# Side-chain recognition between a minibinder and a YdhG-like protein

The target is a YdhG-like domain-containing protein from Alphaproteobacteria.

Target sequence: MRPFDDPNVASAYEAFAADTRSGALDLRDLVFATAQELQPAVSVTEALRWGQPAYLSPKGTTIRLGGHTSARFALFVHCQTRLIGEFTSAFPGADRIDGNRAILFDEVGQIDPVRHGWLIARALTYHR

Starting binder sequence: SPFTLRELGEKFERIFVKEEDLTKENLLSISRDIRAYFKRKGDKEMVRKAQEAIEELEKMKSMEYVPEAENKMAAVPKGLKEKLAQQ

Co-folded model of the target and the binder:
């Protein structure tokens, strides 16, 4: 697991319920792995946005990770992007979706590194 | 002095979409500016959208994640873009 540089982000993870935290940490690992695998590799800044762990890149849009009232954990993208629409067109029916802003998870086994890595890569490079 | 519609759209884009200085205070400030603008124009629908965003933002204890606040804020830029396209 990648260490935390920002104590405020570390505290946000500690504040999650256990099931939320484990899923959010798995998605966090996928965010950094996806960034490393991009060509060229993308630097990611970890911060808080809307009180949630957030992942920022120079030419991307914000990714946020956390809980959700209708799921155990969620992968959030900015609701003003085309990301969710493009994702559901590419992978129809594969995930529970909240509007234009979130992929919803009920267990860590639902994380698909290929499919969710695809979405993360597009978020990290959205303005390229 | 009151903002033009274009200036409101640019300010909203900067704060909410680009997340430059994304704070509860700045989100409230722009939402109140939008409400004031459309109140002067008599646009009840845009006043309602801005008011709902203000009400949800006021429930936040800081930048605590509140999904309904984000949802109401998301509705505001769609209305702004539509009004700008009519000018």
């Amino acid at each position: 697991m990648r260490p935390f540089d920002d104590p405020n982000v570390a505290s946000a993870y500690e504040a999650f319920a256990a099931d939320t935290r484990s899923g959010a940490l798995d998605l966090r690992d996928l965010v950094f792995a996806t960034a490393q695998e991009l060509q060229p590799a993308v630097s990611v800044t970890e911060a808080l946005r809307w009180g949630q762990p957030a992942y920022l890149s120079p030419k991307g849009t914000t990714i946020r990770l956390g809980g959700h009232t209708s799921a155990r954990f969620a992968l959030f993208v900015h609701c003003q992007t085309r990301l969710i629409g493009e994702f559901t067109s590419a992978f129809p029916g594969a995930d529970r979706i909240d509007g234009n802003r979130a992929i919803l998870f009920d267990e860590v086994g639902q994380i698909d590194p290929v499919r969710h890595g695809w979405l993360i890569a597009r978020a990290l490079t959205y303005h390229r | 002095s009151p903002f033009t519609l274009r200036e409101l759209g640019e300010k909203f884009e900067r704060i909410f979409v680009k997340e430059e200085d994304l704070t509860k205070e700045n989100l409230l400030s722009i939402s109140r500016d939008i409400r004031a603008y459309f109140k002067r124009k008599g646009d009840k629908e845009m006043v309602r959208k801005a008011q709902e965003a203000i009400e949800e933002l006021e429930k936040m204890k800081s930048m605590e994640y509140v999904p309904e606040a984000e949802n109401k804020m998301a509705a505001v830029p769609k209305g702004l873009k539509e009004k700008l396209a009519q000018q």

All structures here are computer models, and the binding outcomes drawn from them are predictions, not measurements.

## Target Q80 and the arginines R64 and R101

The first step applies A74Q+K81V to the binder, and computed binding goes down against the reference, meaning the best design so far, here the starting one. Both original residues lie in helix 4, where A74 grazes target C79 and Q80, and K81 grazes Q80. The variant cannot be placed reliably on the target, and such light contacts do not explain the loss.

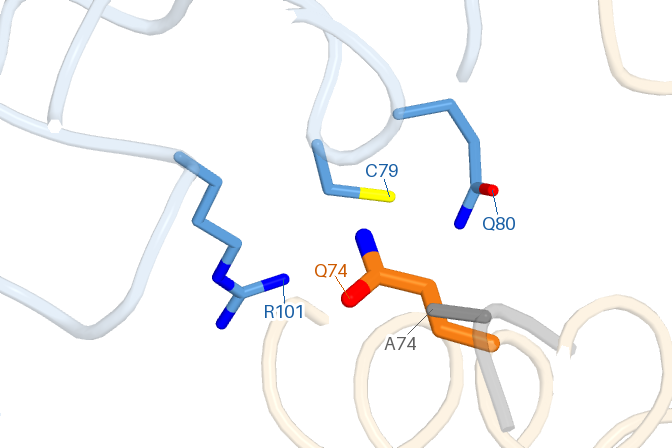
A74Q overlaid on the reference pose, with the old side chain in gray, the new one in orange, and target C79, Q80 and R101 in blue. Only one of the repeated predictions is pictured each time, with dashes for its possible hydrogen bonds; the text goes by what most predictions agree on, which may be fewer bonds.

E70D is predicted to be strongly deleterious. Binder E70, also in helix 4, rests against target W50 and forms salt bridges with target R64 and R101. Aspartate keeps the charge but is one methylene shorter. Its contacts are uncertain, but it may lack the reach to serve both arginines.

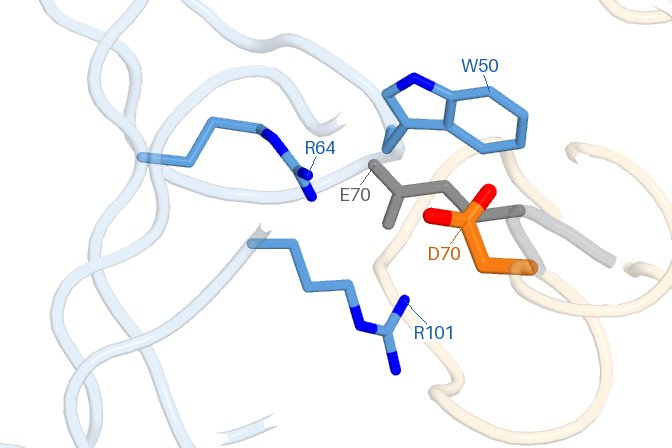
E70D overlaid on the reference pose, with target W50, R64 and R101.

With E70N, computed binding drops steeply. Asparagine is short like aspartate and also neutral, so it can form hydrogen bonds but cannot replace the salt bridges. No dependable binding geometry emerges.

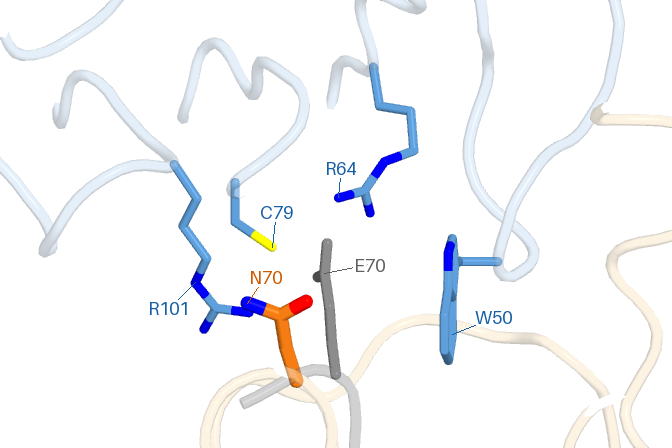
E70N superposed on the reference, beside target W50, R64, C79 and R101.

F16Y+M63N underperforms in silico. Binder F16, in helix 1, lies against target W50, H78, C79 and Q80, with a backbone hydrogen bond to H78. The binder's loop residue M63 touches W50 and bonds backbone to backbone with target G51. Both edits add polar groups that may be costly to bury near the tryptophan, but the modeled complex is uncertain and neither can be singled out.

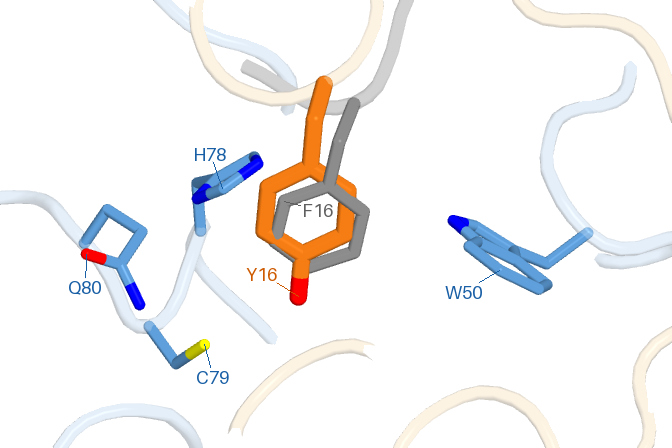
F16Y with target W50, H78, C79 and Q80.

E70M lowers computed binding, though less than the aspartate and asparagine edits do. Methionine offers the target's arginines no charge, yet its length might preserve some packing against target W50. With no trustworthy placement this remains an inference, but the series suggests that both reach and charge matter.

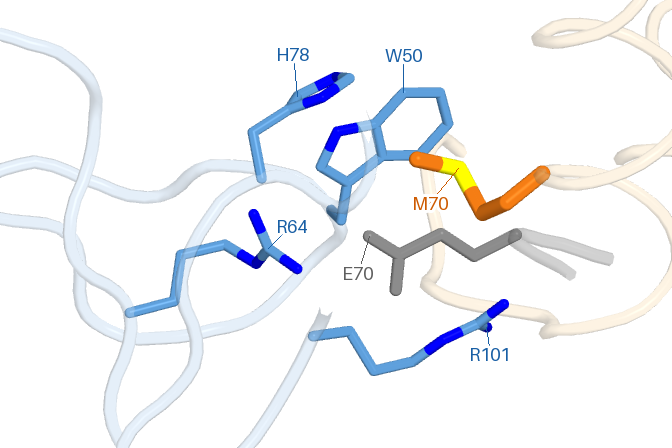
E70M among target W50, R64, H78 and R101.

## The rim at target R101 and the patch at R49

P67E underperforms by a wide margin in silico, so the starting design remains the reference. Binder P67 sits at the beginning of helix 4 and only brushes target R101. A glutamate near an arginine looks attractive, but no convincing complex results. Proline restricts the backbone and suits a helix's first turn, which may matter more than an added charge.

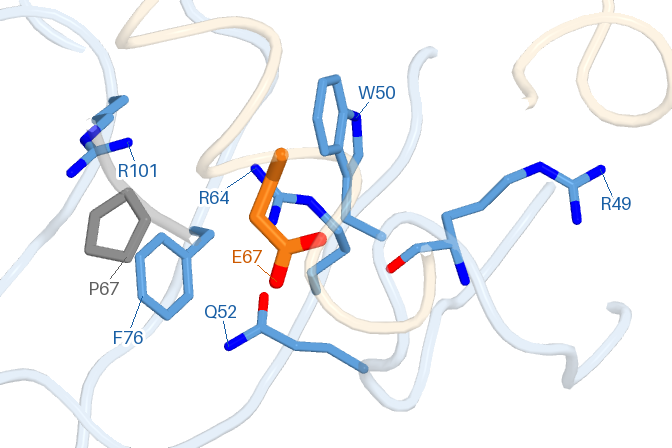
P67E overlaid on the reference pose, with target R49, W50, Q52, R64, F76 and R101.

After P67I, computed binding goes down sharply. Isoleucine supplies hydrophobic surface without proline's ring, and the binder's position becomes unclear. Nonpolar character alone apparently does not replace the proline.

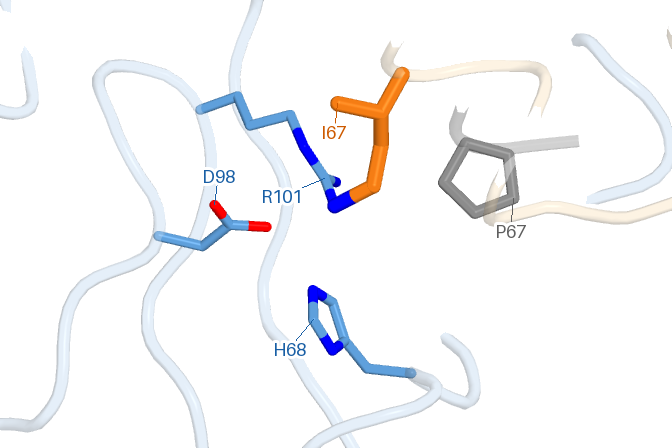
P67I with target H68, D98 and R101.

The pair L27F+P67D is predicted to be highly deleterious. Binder L27, in helix 2, leans on target W50, where a bulkier phenylalanine could crowd the fit. The new contacts cannot be read with confidence, and removing P67 may be enough to account for the loss.

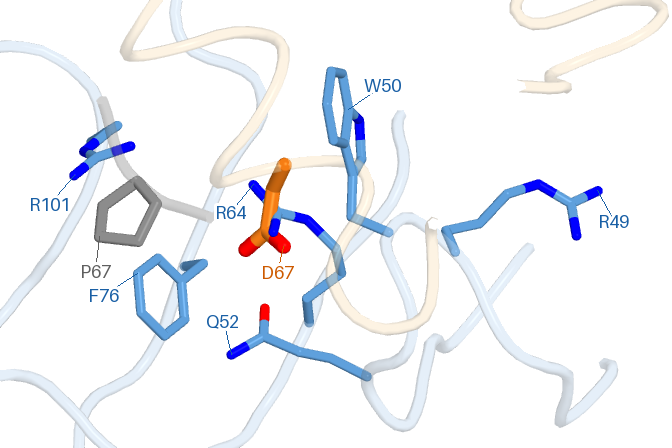
P67D superposed on the reference, with target R49, W50, Q52, R64, F76 and R101.

E19L+M63Y sends computed binding far down. The binder's loop residue E19 lies against target R49, T62 and H78, forming a salt bridge to R49 and a hydrogen bond to T62. A leucine side chain can make neither bond, while tyrosine at 63 puts a rigid ring where flexible methionine meets target W50. Either could contribute, and the variant has no well-defined placement.

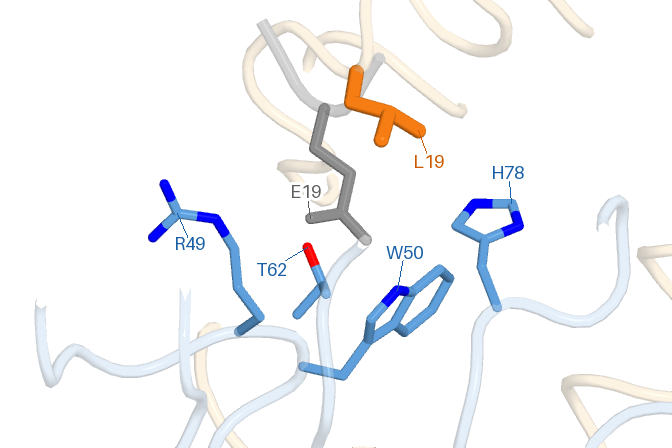
E19L overlaid on the reference pose, near target R49, W50, T62 and H78.

P67M greatly underperforms in silico, again without a reliable complex. Acidic, branched and flexible nonpolar replacements all fare poorly at a position with almost no target contact. The likely common factor is the loss of proline's backbone constraint, just ahead of binder E70.

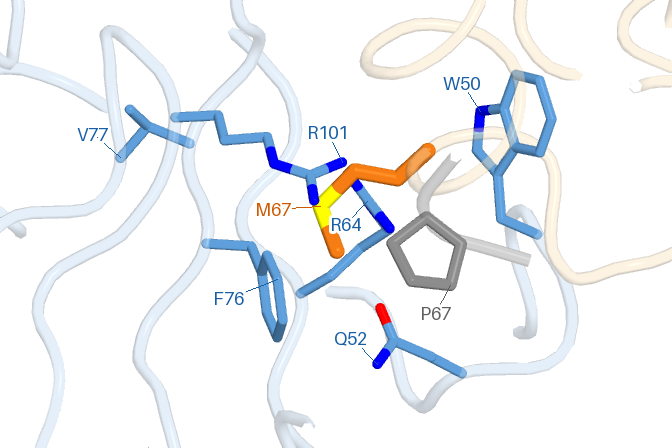
P67M superposed on the reference, with target W50, Q52, R64, F76, V77 and R101.

## The surroundings of target W50

L22K is predicted to be severely deleterious. In the reference, this binder loop leucine nestles against target R49 and W50. Lysine would bring a positive charge close to the arginine and give up leucine's compact nonpolar surface, although its actual position is unresolved.

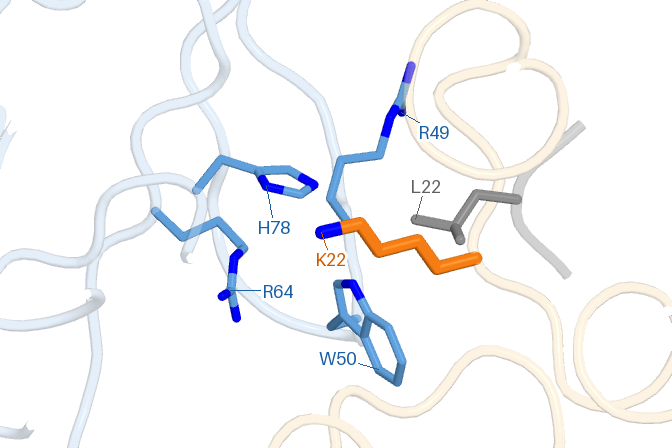
L22K overlaid on the reference pose, with target R49, W50, R64 and H78.

Computed binding falls with M60Q+M73L. Binder M60 packs against target W50 from a loop, whereas M73 in helix 4 scarcely reaches it. Glutamine makes the first site more polar, and leucine reshapes the second. The uncertain model does not separate these effects.

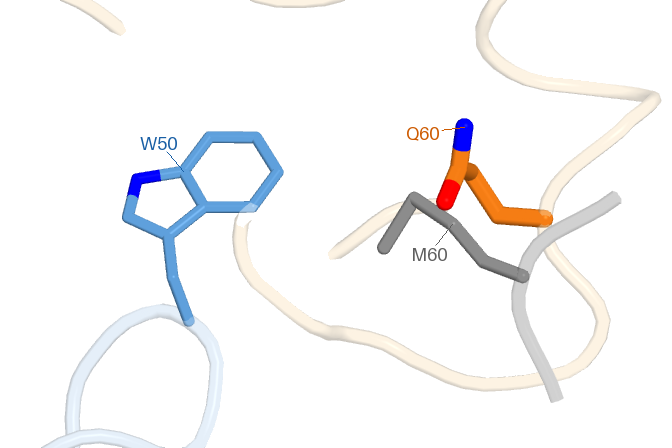
M60Q beside target W50.

F16Y+Y65F, which adds one hydroxyl and removes another, underperforms in silico. The binder's loop residue Y65 contacts target W50, Q52 and F76, shares a backbone hydrogen bond with W50, and hydrogen bonds to target R101. Phenylalanine keeps the ring but has no hydroxyl to offer the arginine. The variant's pose is doubtful, and F16Y, common to both unfavorable pairs that contain it, may also be responsible.

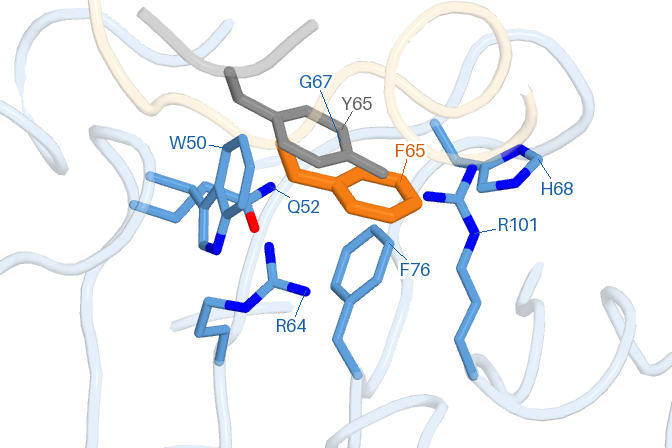
Y65F superposed on the reference, with target residues including W50, Q52, F76 and R101.

L27H+E64K causes a large drop in computed binding. Histidine puts a polar ring where binder L27 meets target W50. The other edit reverses the charge of a loop residue that only skims W50, which may suit this arginine-rich site poorly. No reliable geometry is available to test either idea.

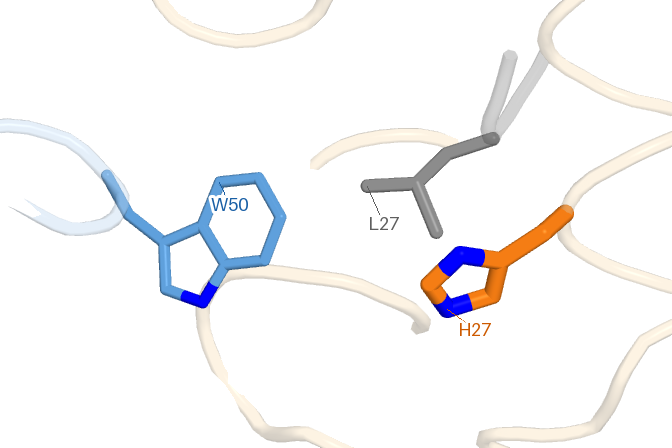
L27H beside target W50.

L22E is predicted to be deleterious, though less so than L22K. Its contacts are unresolved, but a negative charge should be easier to tolerate beside target R49. That both charges lose to leucine suggests a need for nonpolar packing against target W50.

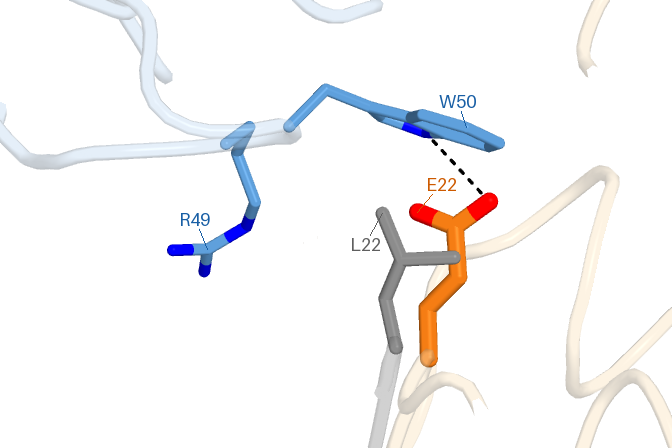
L22E with target R49 and W50.

## The binder's loops and helix 4

With V66S, computed binding goes up sharply, and this variant becomes the reference. Binder V66, in the loop just before P67, has no steady target contact, and serine only grazes target W50. The backbone hydrogen bond between binder M63 and target G51 is even lost, so direct contacts do not explain the gain. Serine often caps the start of a helix, and it may steady the junction between binder Y65 and helix 4.

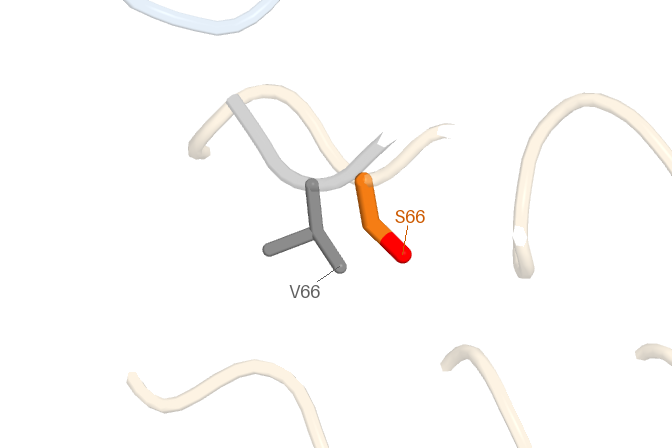
V66S, with no target residue close enough to be drawn.

M63L+N71D outperforms that reference in silico, and both edits are carried forward with V66S. Leucine keeps the contact with target W50. In helix 4, aspartate turns the hydrogen bond from binder N71 to target R101 into a salt bridge, a plausible source of the gain, though neither edit is tested alone. Elsewhere, binder V17 picks up packing against target Q80, while binder L22 loses its packing against target R49, and binder L27 and M60 lose theirs against W50.

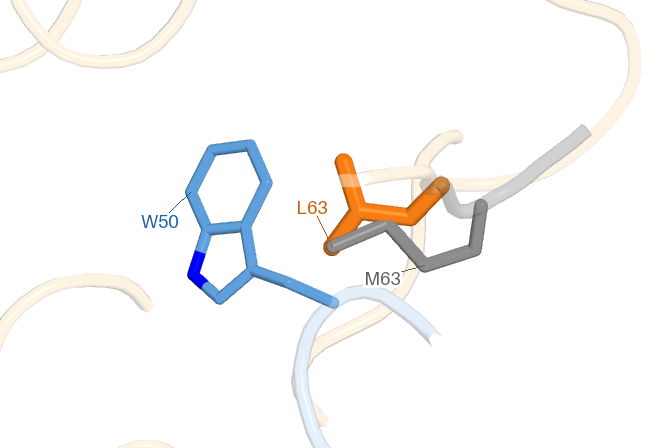
M63L beside target W50.

P77Y is predicted to be beneficial and joins the reference. Before this step, binder P77 in helix 4 makes only glancing contact with target Q80. Tyrosine packs against that glutamine, and binder A69 gains contact with target W50. The broader ring may help, as may removing a proline from within a helix, where it interrupts backbone hydrogen bonding. P67, at the start of the same helix, carries no such penalty.

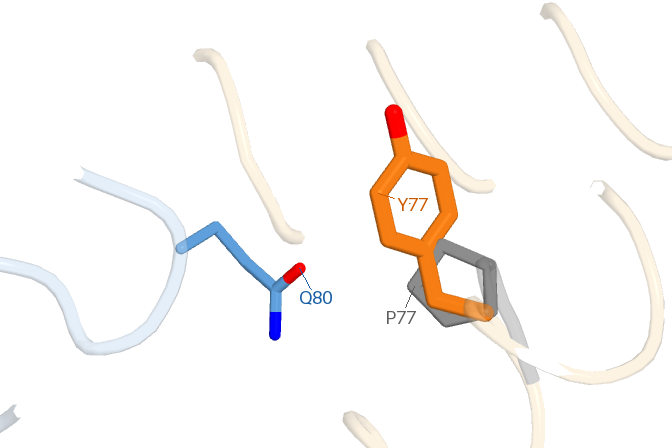
P77Y beside target Q80.

L22W brings computed binding down and is not retained. The binder's leucine now contacts only target W50, whereas tryptophan reaches both R49 and W50, and binder E70 and M73 also gain packing against W50. The added contacts do not explain the decline; the large ring may strain the loop.

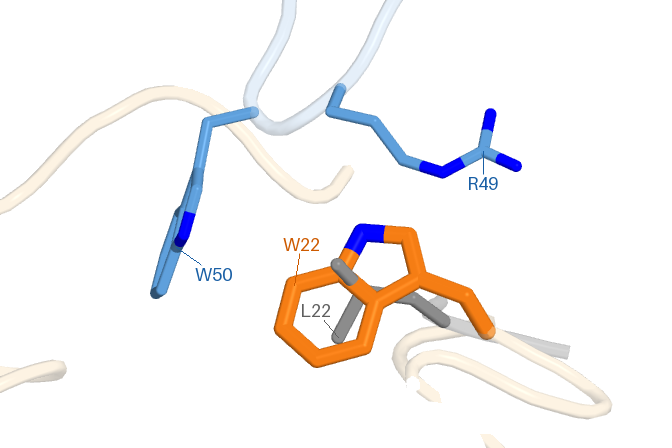
L22W with target R49 and W50.

## The interface as a whole

The best design overall carries M63L+V66S+N71D+P77Y. It far outperforms the starting design in silico, and its interface is modeled with confidence.

Final binder sequence: SPFTLRELGEKFERIFVKEEDLTKENLLSISRDIRAYFKRKGDKEMVRKAQEAIEELEKMKSLEYSPEAEDKMAAVYKGLKEKLAQQ

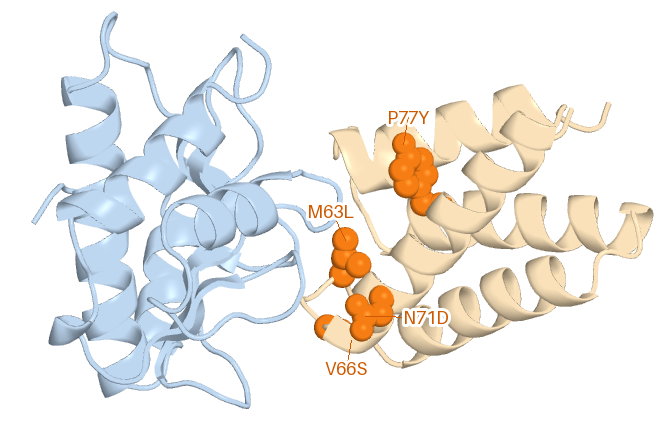
The final complex, with the target in pale blue, the binder in pale orange and the side chains that differ from the start as orange spheres.

The predictions favor a binder that surrounds target W50 with nonpolar surface, here from L22, L63, Y65 and A69. Binder Y65 also spans target Q52, R64 and F76, and hydrogen bonds to R101 and the W50 backbone. Acidic side chains suit the nearby arginines: a full-length glutamate at binder position 70 bridges target R64 and R101, and aspartate at 71 adds a bridge to R101.

On the neighboring surface, binder F16 and V17 cover target H78 and Q80, with an aromatic ring at 77 also meeting Q80. Binder E19 lies against target R49, T62 and H78 and keeps its hydrogen bond to T62, although its starting salt bridge is absent from the final model. At the entrance to helix 4, the predictions strongly favor serine at 66 and proline at 67, probably for the backbone shape they support.

The computed outcomes argue against replacing P67, shortening or neutralizing E70, and putting a charge or a tryptophan at 22. Less conclusively, since those edits come in pairs, they also discourage making the binder's nonpolar contacts around target W50 more polar.